Nanobody variants against an OmpR/PhoB-type domain

The target is an OmpR/PhoB-type domain-containing protein from Nesterenkonia.

Target sequence: MTETAPEVADDDYSLSMRTRSGELEIVGNEVRLPEPHQEPIRLAPGPLALMRVLVKAQGAVLSRNHLLTVLPHCGSEHALEMWVSRLRRSLPDPEMVKTVVKRGYRLAV

Starting nanobody, numbered sequentially along the chain: QLQLVESGGGLVQAGGSMRLSCAASRNITNYYISWHRQAPGKQRELVAKIHGRSLEYADSVKGRFTISRDNTKNTVYLQMNSLKVEDTAVYYCAAASNAMFETYWGQGTQVTVSS

Here is the predicted structure of the unmutated complex.
Amino acid sequence: MTETAPEVADDDYSLSMRTRSGELEIVGNEVRLPEPHQEPIRLAPGPLALMRVLVKAQGAVLSRNHLLTVLPHCGSEHALEMWVSRLRRSLPDPEMVKTVVKRGYRLAV
Amino acid sequence: QLQLVESGGGLVQAGGSMRLSCAASRNITNYYISWHRQAPGKQRELVAKIHGRSLEYADSVKGRFTISRDNTKNTVYLQMNSLKVEDTAVYYCAAASNAMFETYWGQGTQVTVSS
Repeated sequence: MTETAPEVADDDYSLSMRTRSGELEIVGNEVRLPEPHQEPIRLAPGPLALMRVLVKAQGAVLSRNHLLTVLPHCGSEHALEMWVSRLRRSLPDPEMVKTVVKRGYRLAV
Repeated sequence: QLQLVESGGGLVQAGGSMRLSCAASRNITNYYISWHRQAPGKQRELVAKIHGRSLEYADSVKGRFTISRDNTKNTVYLQMNSLKVEDTAVYYCAAASNAMFETYWGQGTQVTVSS
């Protein structure tokens, strides 16, 4: 009975996740890592949408079909693979986004 | 646990129309709802999805298919017009929410388009 409804406006919504190094935060189109010298990472709309869903999942594995259902403008597994690749390239550590064989993807931080 | 039941599939001539229904066991207002299809020997592919007022379609069906939702009946529809033989597949309804990380699936309904 404690399910939280999604936010109405993504640009105004702040998401956060606890990591081993502190709090990871998304504000607007920027990912803010807890490391003190790390500049915010500006994400394009596709990678941003993917990152938001992964952060919202708090490290849980999201299946490919789940991601296809919830990600805007991501209409195929090929498109999803491209989004994952672009997100990895935008992050200082590509291993933050893990492929879980036969299950899907998760954020590992 | 959310349950989804598809109906409305069957045999139809090319050029014809068919409407699929996906009945949900509880309120689906806040769910992401999608239709997928799988033809024999092919991977399941996304056909259409709806969340709030946002509608999206695969290029192969754009202009021919319309997804809609009646929240008072907990039902999602796929109106399929100008059907082609390549639209032959099992069609599946899927639901996901931001609060749960599982995708709920129906059993599927067969659509067969004859030339």

All structures and binding effects described here come from computation, and none has been measured.

What happens with methionine in place of the binder's Tyr32, in CDR1, and serine in place of Glu102, in CDR3? Computed binding goes down sharply. Tyr32 rests against target Thr69 and Val70, while Glu102 only grazes target His66. The candidate has no reliable bound structure; the lost aromatic ring is the likelier cause, though the pairing leaves that open.

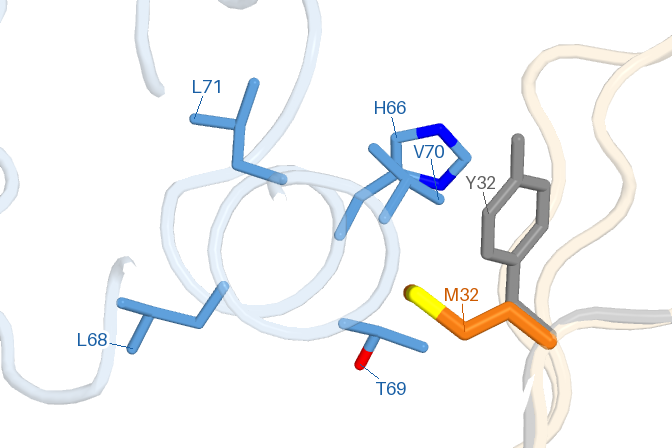
Methionine in place of Tyr32, overlaid on the earlier pose near target Thr69 and Val70, with the old side chain gray, the new one orange and target residues blue. Throughout, dashed lines are the polar contacts of just the one model drawn; the text follows the consensus of the predictions, so the two can differ.

Does histidine in place of Ser97, in CDR3, make a difference? Computed binding stays about level. Either residue only brushes target His66, so the ring seems to add little. The starting nanobody remains the best design so far.

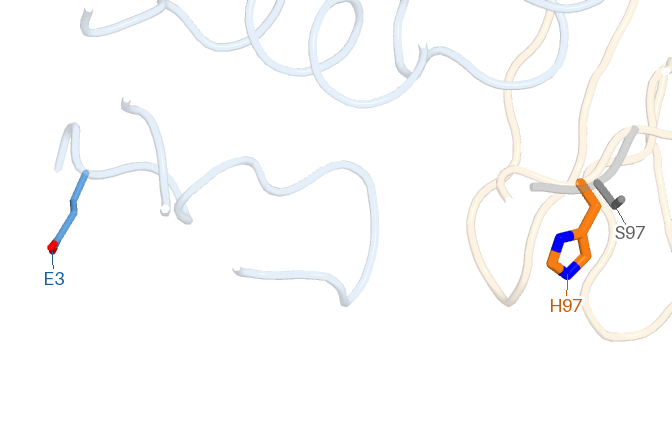
Histidine in place of Ser97, with target Glu3.

How about tyrosine in place of Ser34, in CDR1? This swap is predicted to impair binding severely. Serine sits against target Thr69 and hydrogen-bonds to it. Tyrosine also has a hydroxyl, but its bulky ring probably cannot fit here, and the candidate finds no convincing position on the target.

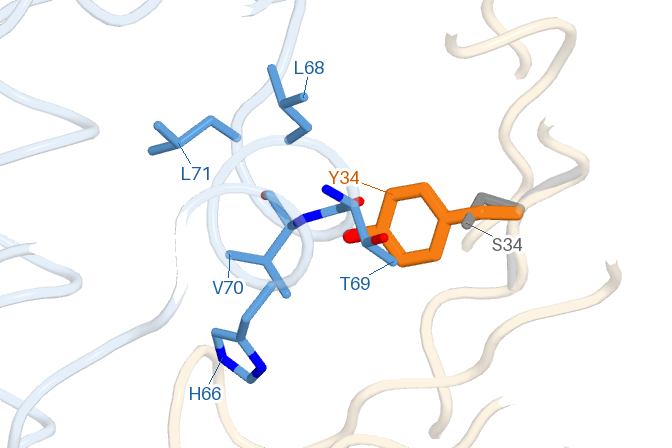
Tyrosine in place of Ser34, overlaid on the earlier pose near target Thr69.

Suppose the binder has arginine in place of Glu56, in CDR2, and aspartate in place of Glu102: what follows? The pair is predicted to destabilize the complex greatly. Glu56 lies against target Pro72 and hydrogen-bonds to the backbone of target His73, whereas Glu102 hardly makes contact. The new contacts are uncertain, but arginine's side chain cannot accept a hydrogen bond as glutamate's does, which may contribute.

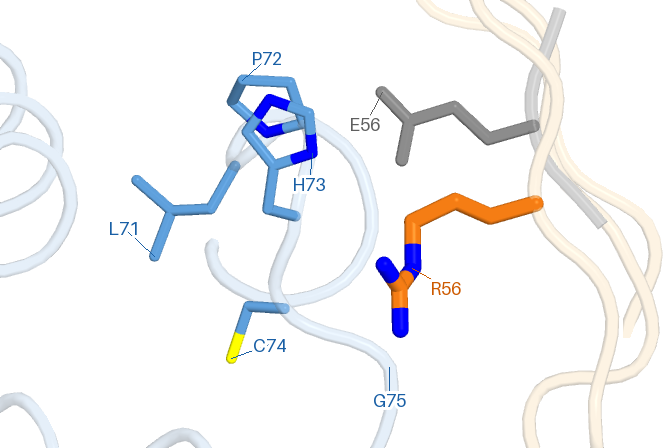
Arginine in place of Glu56, beside target Pro72 and His73.

What does valine in place of Phe101 do in CDR3? Computed binding goes up by a large margin. Phenylalanine leans on target Lys56, Ala57 and Leu62. Valine keeps the Leu62 contact, meets target Ala60 and makes a backbone hydrogen bond to target His66. A smaller nonpolar side chain plausibly lets the main chain settle closer. This candidate becomes the best design so far.

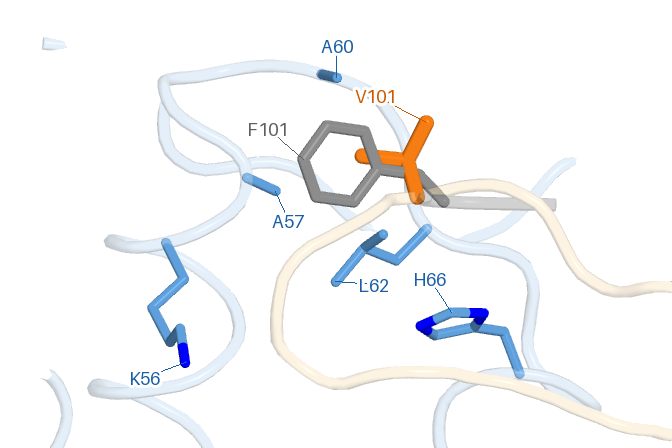
Valine in place of Phe101, among target Lys56, Ala57, Ala60, Leu62 and His66.

With Val101 carried forward, what comes of aspartate in place of the binder's Glu56 and serine in place of its Thr103? Together they are predicted to impair binding badly, and no dependable complex emerges. Before the swaps, Glu56 reaches the backbone of target His73 and Thr103 hydrogen-bonds to target His66. Each swap keeps the functional group but removes a carbon, suggesting that reach or shape matters at one site or both.

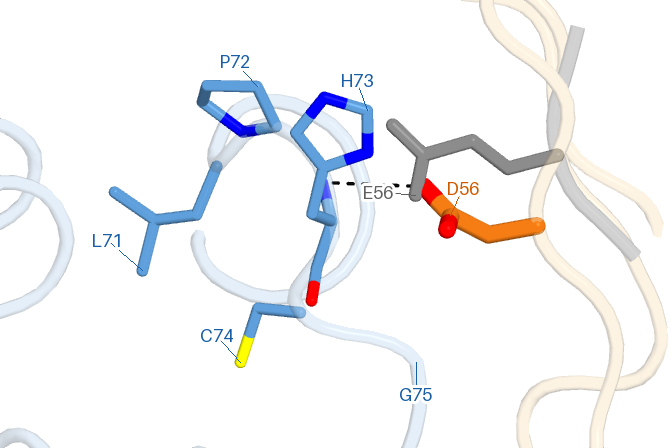
Aspartate in place of Glu56, beside target Pro72 and His73.

How does CDR3 respond to phenylalanine in place of Met100 and glutamate in place of Thr103? Computed binding goes down steeply, leaving the bound arrangement unclear. Met100 has little contact with target His66, while Thr103 hydrogen-bonds to it. Trading that small hydroxyl group for a long acid may break the bond, although the new ring could also be responsible.

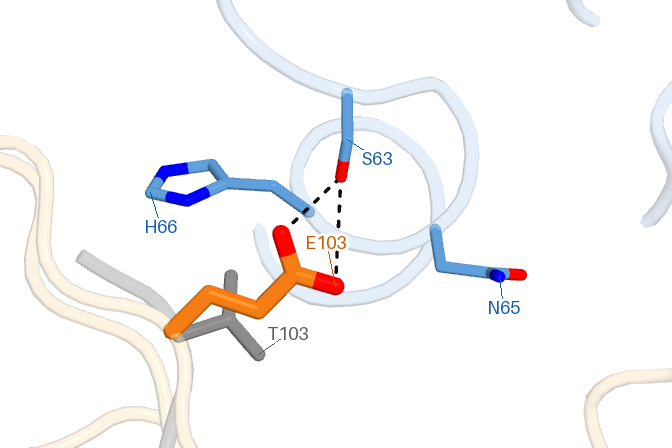
Glutamate in place of Thr103, near target Ser63, Asn65 and His66.

And in the same loop, leucine in place of Asn98 with glutamate in place of Ala99? These swaps are predicted to stabilize the complex. Asn98 touches target Lys56, and leucine extends that contact to target Val70. Where Ala99 scarcely reaches the same lysine, glutamate forms a salt bridge with it. Added nonpolar contact and paired charges apparently outweigh a lost hydrogen bond between binder His36 and target Thr69. Both swaps join the best design so far, their separate shares unknown.

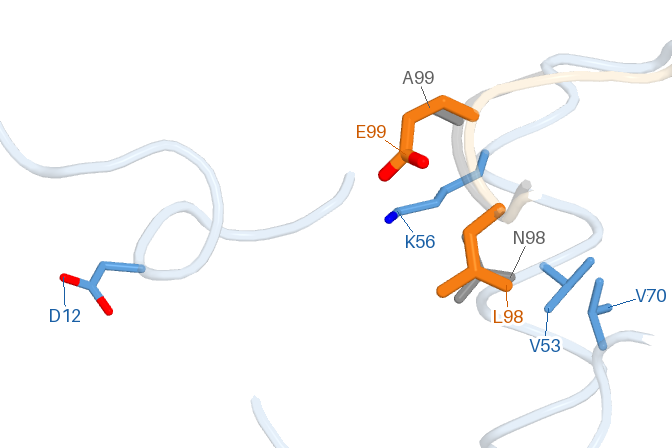
Leucine in place of Asn98 and glutamate in place of Ala99, with target Val53, Lys56 and Val70.

With CDR3 altered, how does tyrosine in place of the binder's Ser34 fare now? Again computed binding goes far down. Serine's close, hydrogen-bonded fit with target Thr69 gives way to no credible bound structure. Seeing this in two backgrounds strengthens the inference that space here is tight.

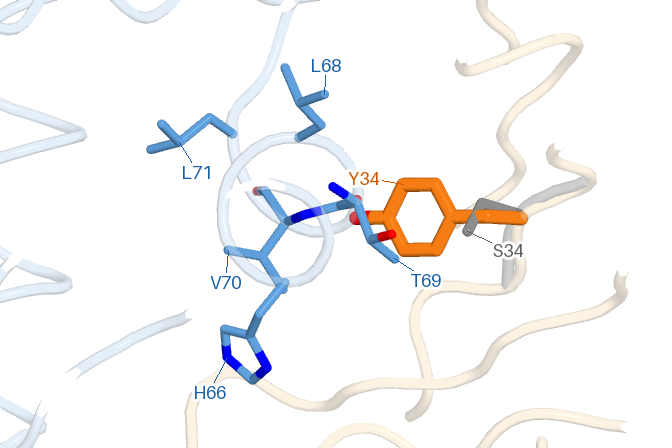
Tyrosine in place of Ser34, superimposed on the earlier pose beside target Leu68, Thr69 and Val70.

What should we expect from aspartate in place of the binder's Tyr32, plus valine in place of Ala96 in CDR3? The combination is predicted to destabilize the complex severely. Tyr32 covers target Thr69 and Val70, and Ala96 nestles against target His66 and Thr69. The candidate cannot be placed reliably; a charge beside nonpolar surface, crowding by valine, or both could be why.

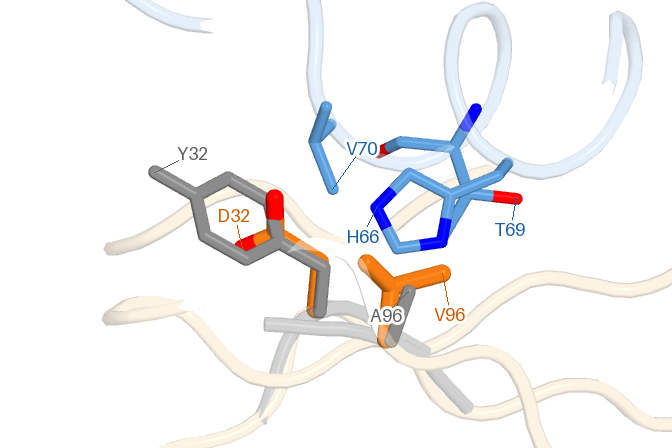
Valine in place of Ala96 and aspartate in place of Tyr32, overlaid on the earlier pose with target His66, Thr69 and Val70.

What if CDR3 takes glutamate in place of Met100 and proline in place of Val101? This pair is predicted to improve binding. In the best design so far, Met100 makes a backbone hydrogen bond to target His66, which glutamate merely skims. Proline loses valine's contact with target Leu62 but keeps the one with target Ala60 and the backbone bond to His66. Meanwhile binder Ser97 gains a backbone bond to that histidine, and binder Leu98 reaches target Val53. Proline's rigidity may favor this loop shape, but neither swap is tested alone. Both are carried forward.

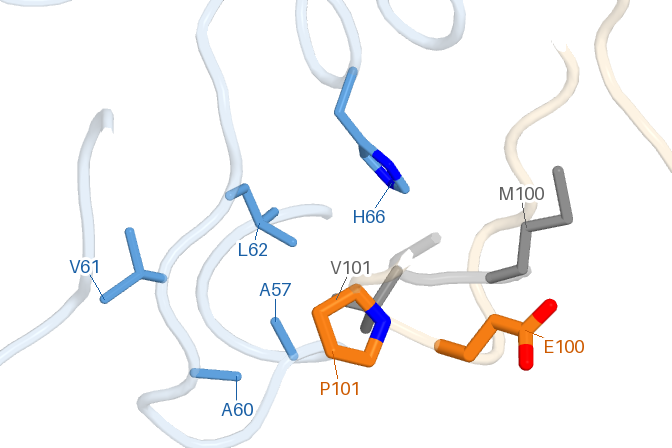
Proline in place of Val101 and glutamate in place of Met100, near target Ala60, Leu62 and His66.

Where do proline in place of Tyr32, in CDR1, and isoleucine in place of Leu55, in CDR2, lead? Computed binding goes down a long way. Proline still meets target Thr69 and Val70, and neither residue at position 55 holds a lasting contact. Elsewhere, binder Glu56 loses its packing against target Pro72, and binder Leu98 leaves target Val53 and Lys56. The loops seem to shift, at a cost that a new backbone bond from binder Glu102 to target His66 does not repay.

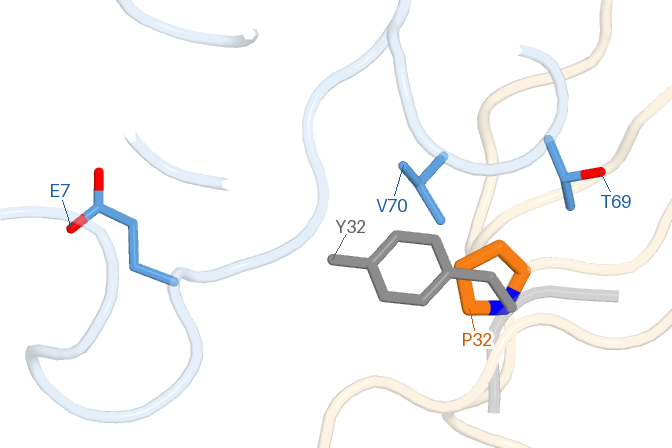
Proline in place of Tyr32, with target Thr69 and Val70.

What about tryptophan in place of the binder's Tyr32 and tyrosine in place of its Leu98? They are predicted to impair binding greatly. Tryptophan retains the contacts with target Thr69 and Val70. At position 98, however, leucine spans target Val53, Lys56 and Val70, while tyrosine keeps only Val53. That suggests a poorer fit at 98, without clearing the tryptophan.

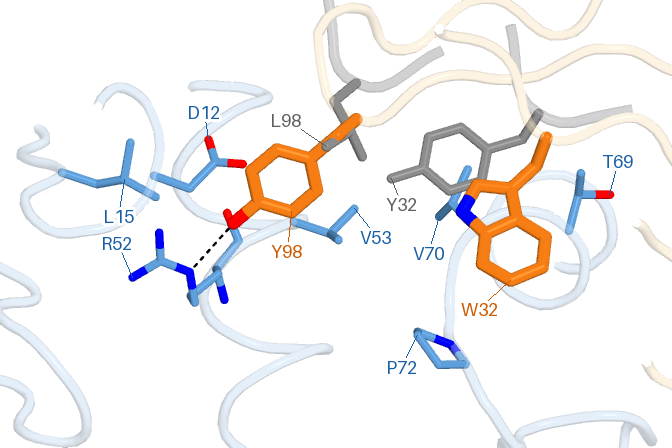
Tyrosine in place of Leu98 and tryptophan in place of Tyr32, with target Val53, Thr69 and Val70.

How does the binder do with leucine in place of Ser34 and glycine in place of Ala96? Computed binding goes down heavily, with no trustworthy bound structure. Both original residues touch target Thr69, and Ala96 also meets target His66. Leucine adds bulk and removes a hydrogen-bonding hydroxyl, while glycine removes a methyl group and loosens the backbone. Either could spoil the fit.

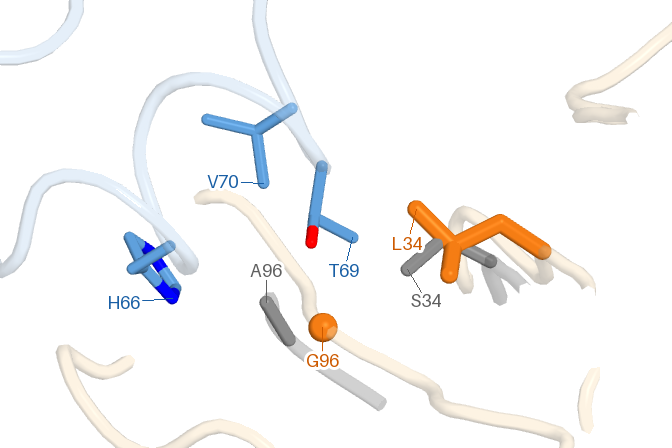
Glycine in place of Ala96 and leucine in place of Ser34, near target His66, Thr69 and Val70.

What is the effect of threonine in place of Ser54, in CDR2? Predicted binding is essentially unchanged. Neither residue stays in contact with the target, which probably explains why the extra methyl group matters so little. The swap is not kept.

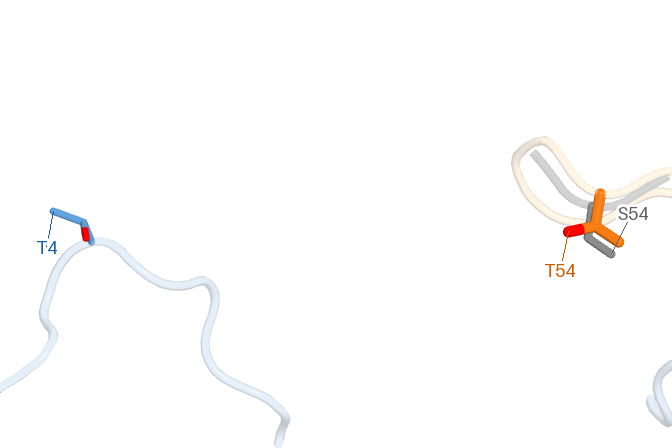
Threonine in place of Ser54, with target Thr4.

And lysine in place of His51, in CDR2, together with tyrosine in place of Ala96, in CDR3? These are predicted to destabilize the complex markedly. His51 has no persistent target partner, whereas Ala96 fits against target His66 and Thr69. The candidate's placement is unresolved, but a large ring in a methyl group's space is the more obvious suspect.

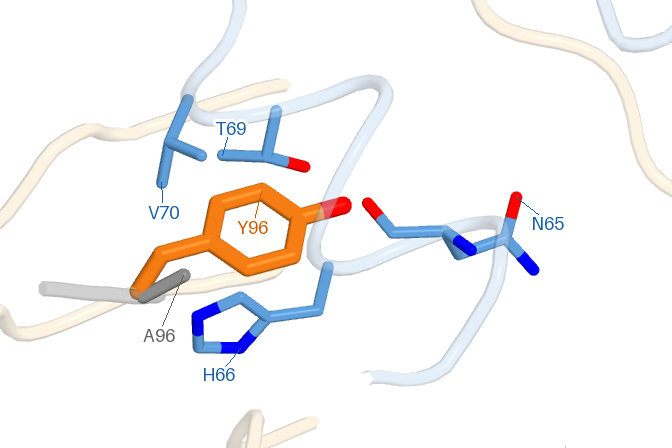
Tyrosine in place of Ala96, overlaid on the earlier pose near target His66 and Thr69.

What does threonine in place of the binder's Glu56 do by itself? It is predicted to impair binding strongly. Glutamate lies along target Pro72 and His73 and hydrogen-bonds to the latter's backbone. Threonine still touches His73 but loses both the bond and the proline contact. Taken with the arginine and aspartate candidates, this suggests that the site needs both glutamate's length and its acidic tip.

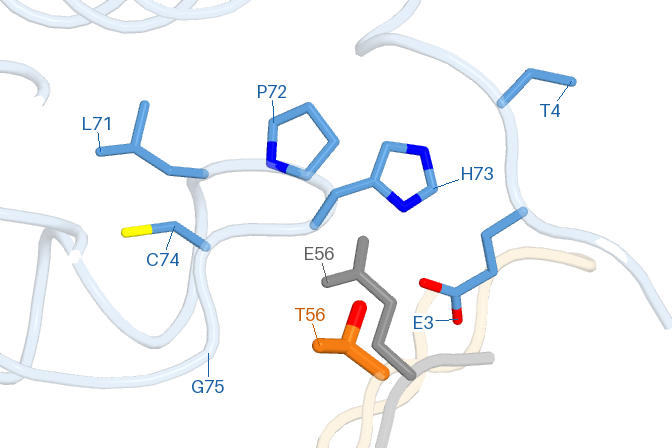
Threonine in place of Glu56, beside target Pro72 and His73.

The best design overall carries Leu98, Glu99, Glu100 and Pro101, all in CDR3, and its computed binding is far above that of the starting nanobody. Its interface is predicted with confidence.

Final sequence: QLQLVESGGGLVQAGGSMRLSCAASRNITNYYISWHRQAPGKQRELVAKIHGRSLEYADSVKGRFTISRDNTKNTVYLQMNSLKVEDTAVYYCAAASLEEPETYWGQGTQVTVSS

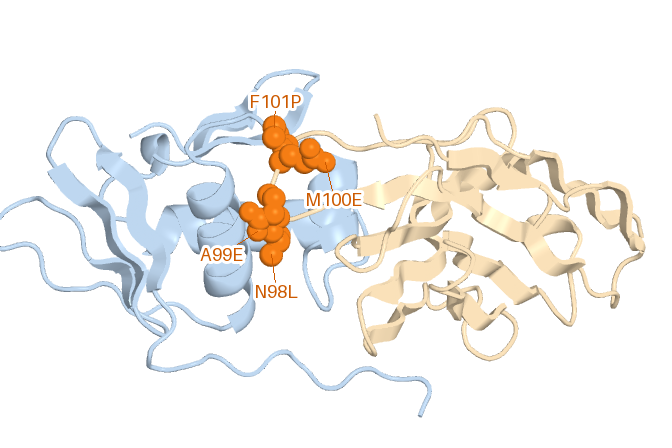
The whole final complex, with the target pale blue, the binder pale orange and the side chains that differ from the start as orange spheres.

So what does this target want from a binder? In CDR3, the predictions favor leucine at 98 against target Val53, Lys56 and Val70, together with an acid at 99 to pair with that lysine. They favor a compact nonpolar residue at 101, valine or proline, beside target Ala60. Target His66 gathers hydrogen bonds from binder Thr103 and from the binder's backbone at 97 and 101.

Around target Thr69, the favored binder residues are a small, hydrogen-bonding Ser34, along with Ala96 and Tyr32. Binder Glu56 holds the target's backbone at His73. Binder Lys49 bonds to the backbone of target Leu68, Leu71 and Cys74, and framework His36, Leu46 and Trp105 add packing, though these four are never varied.

The predictions argue most directly against bulk at binder position 34, a phenylalanine ring at 101 and a short side chain at 56. Replacing the binder's Tyr32, Ala96 or Thr103, or putting tyrosine at 98, also looks unfavorable, though that evidence comes only from paired swaps.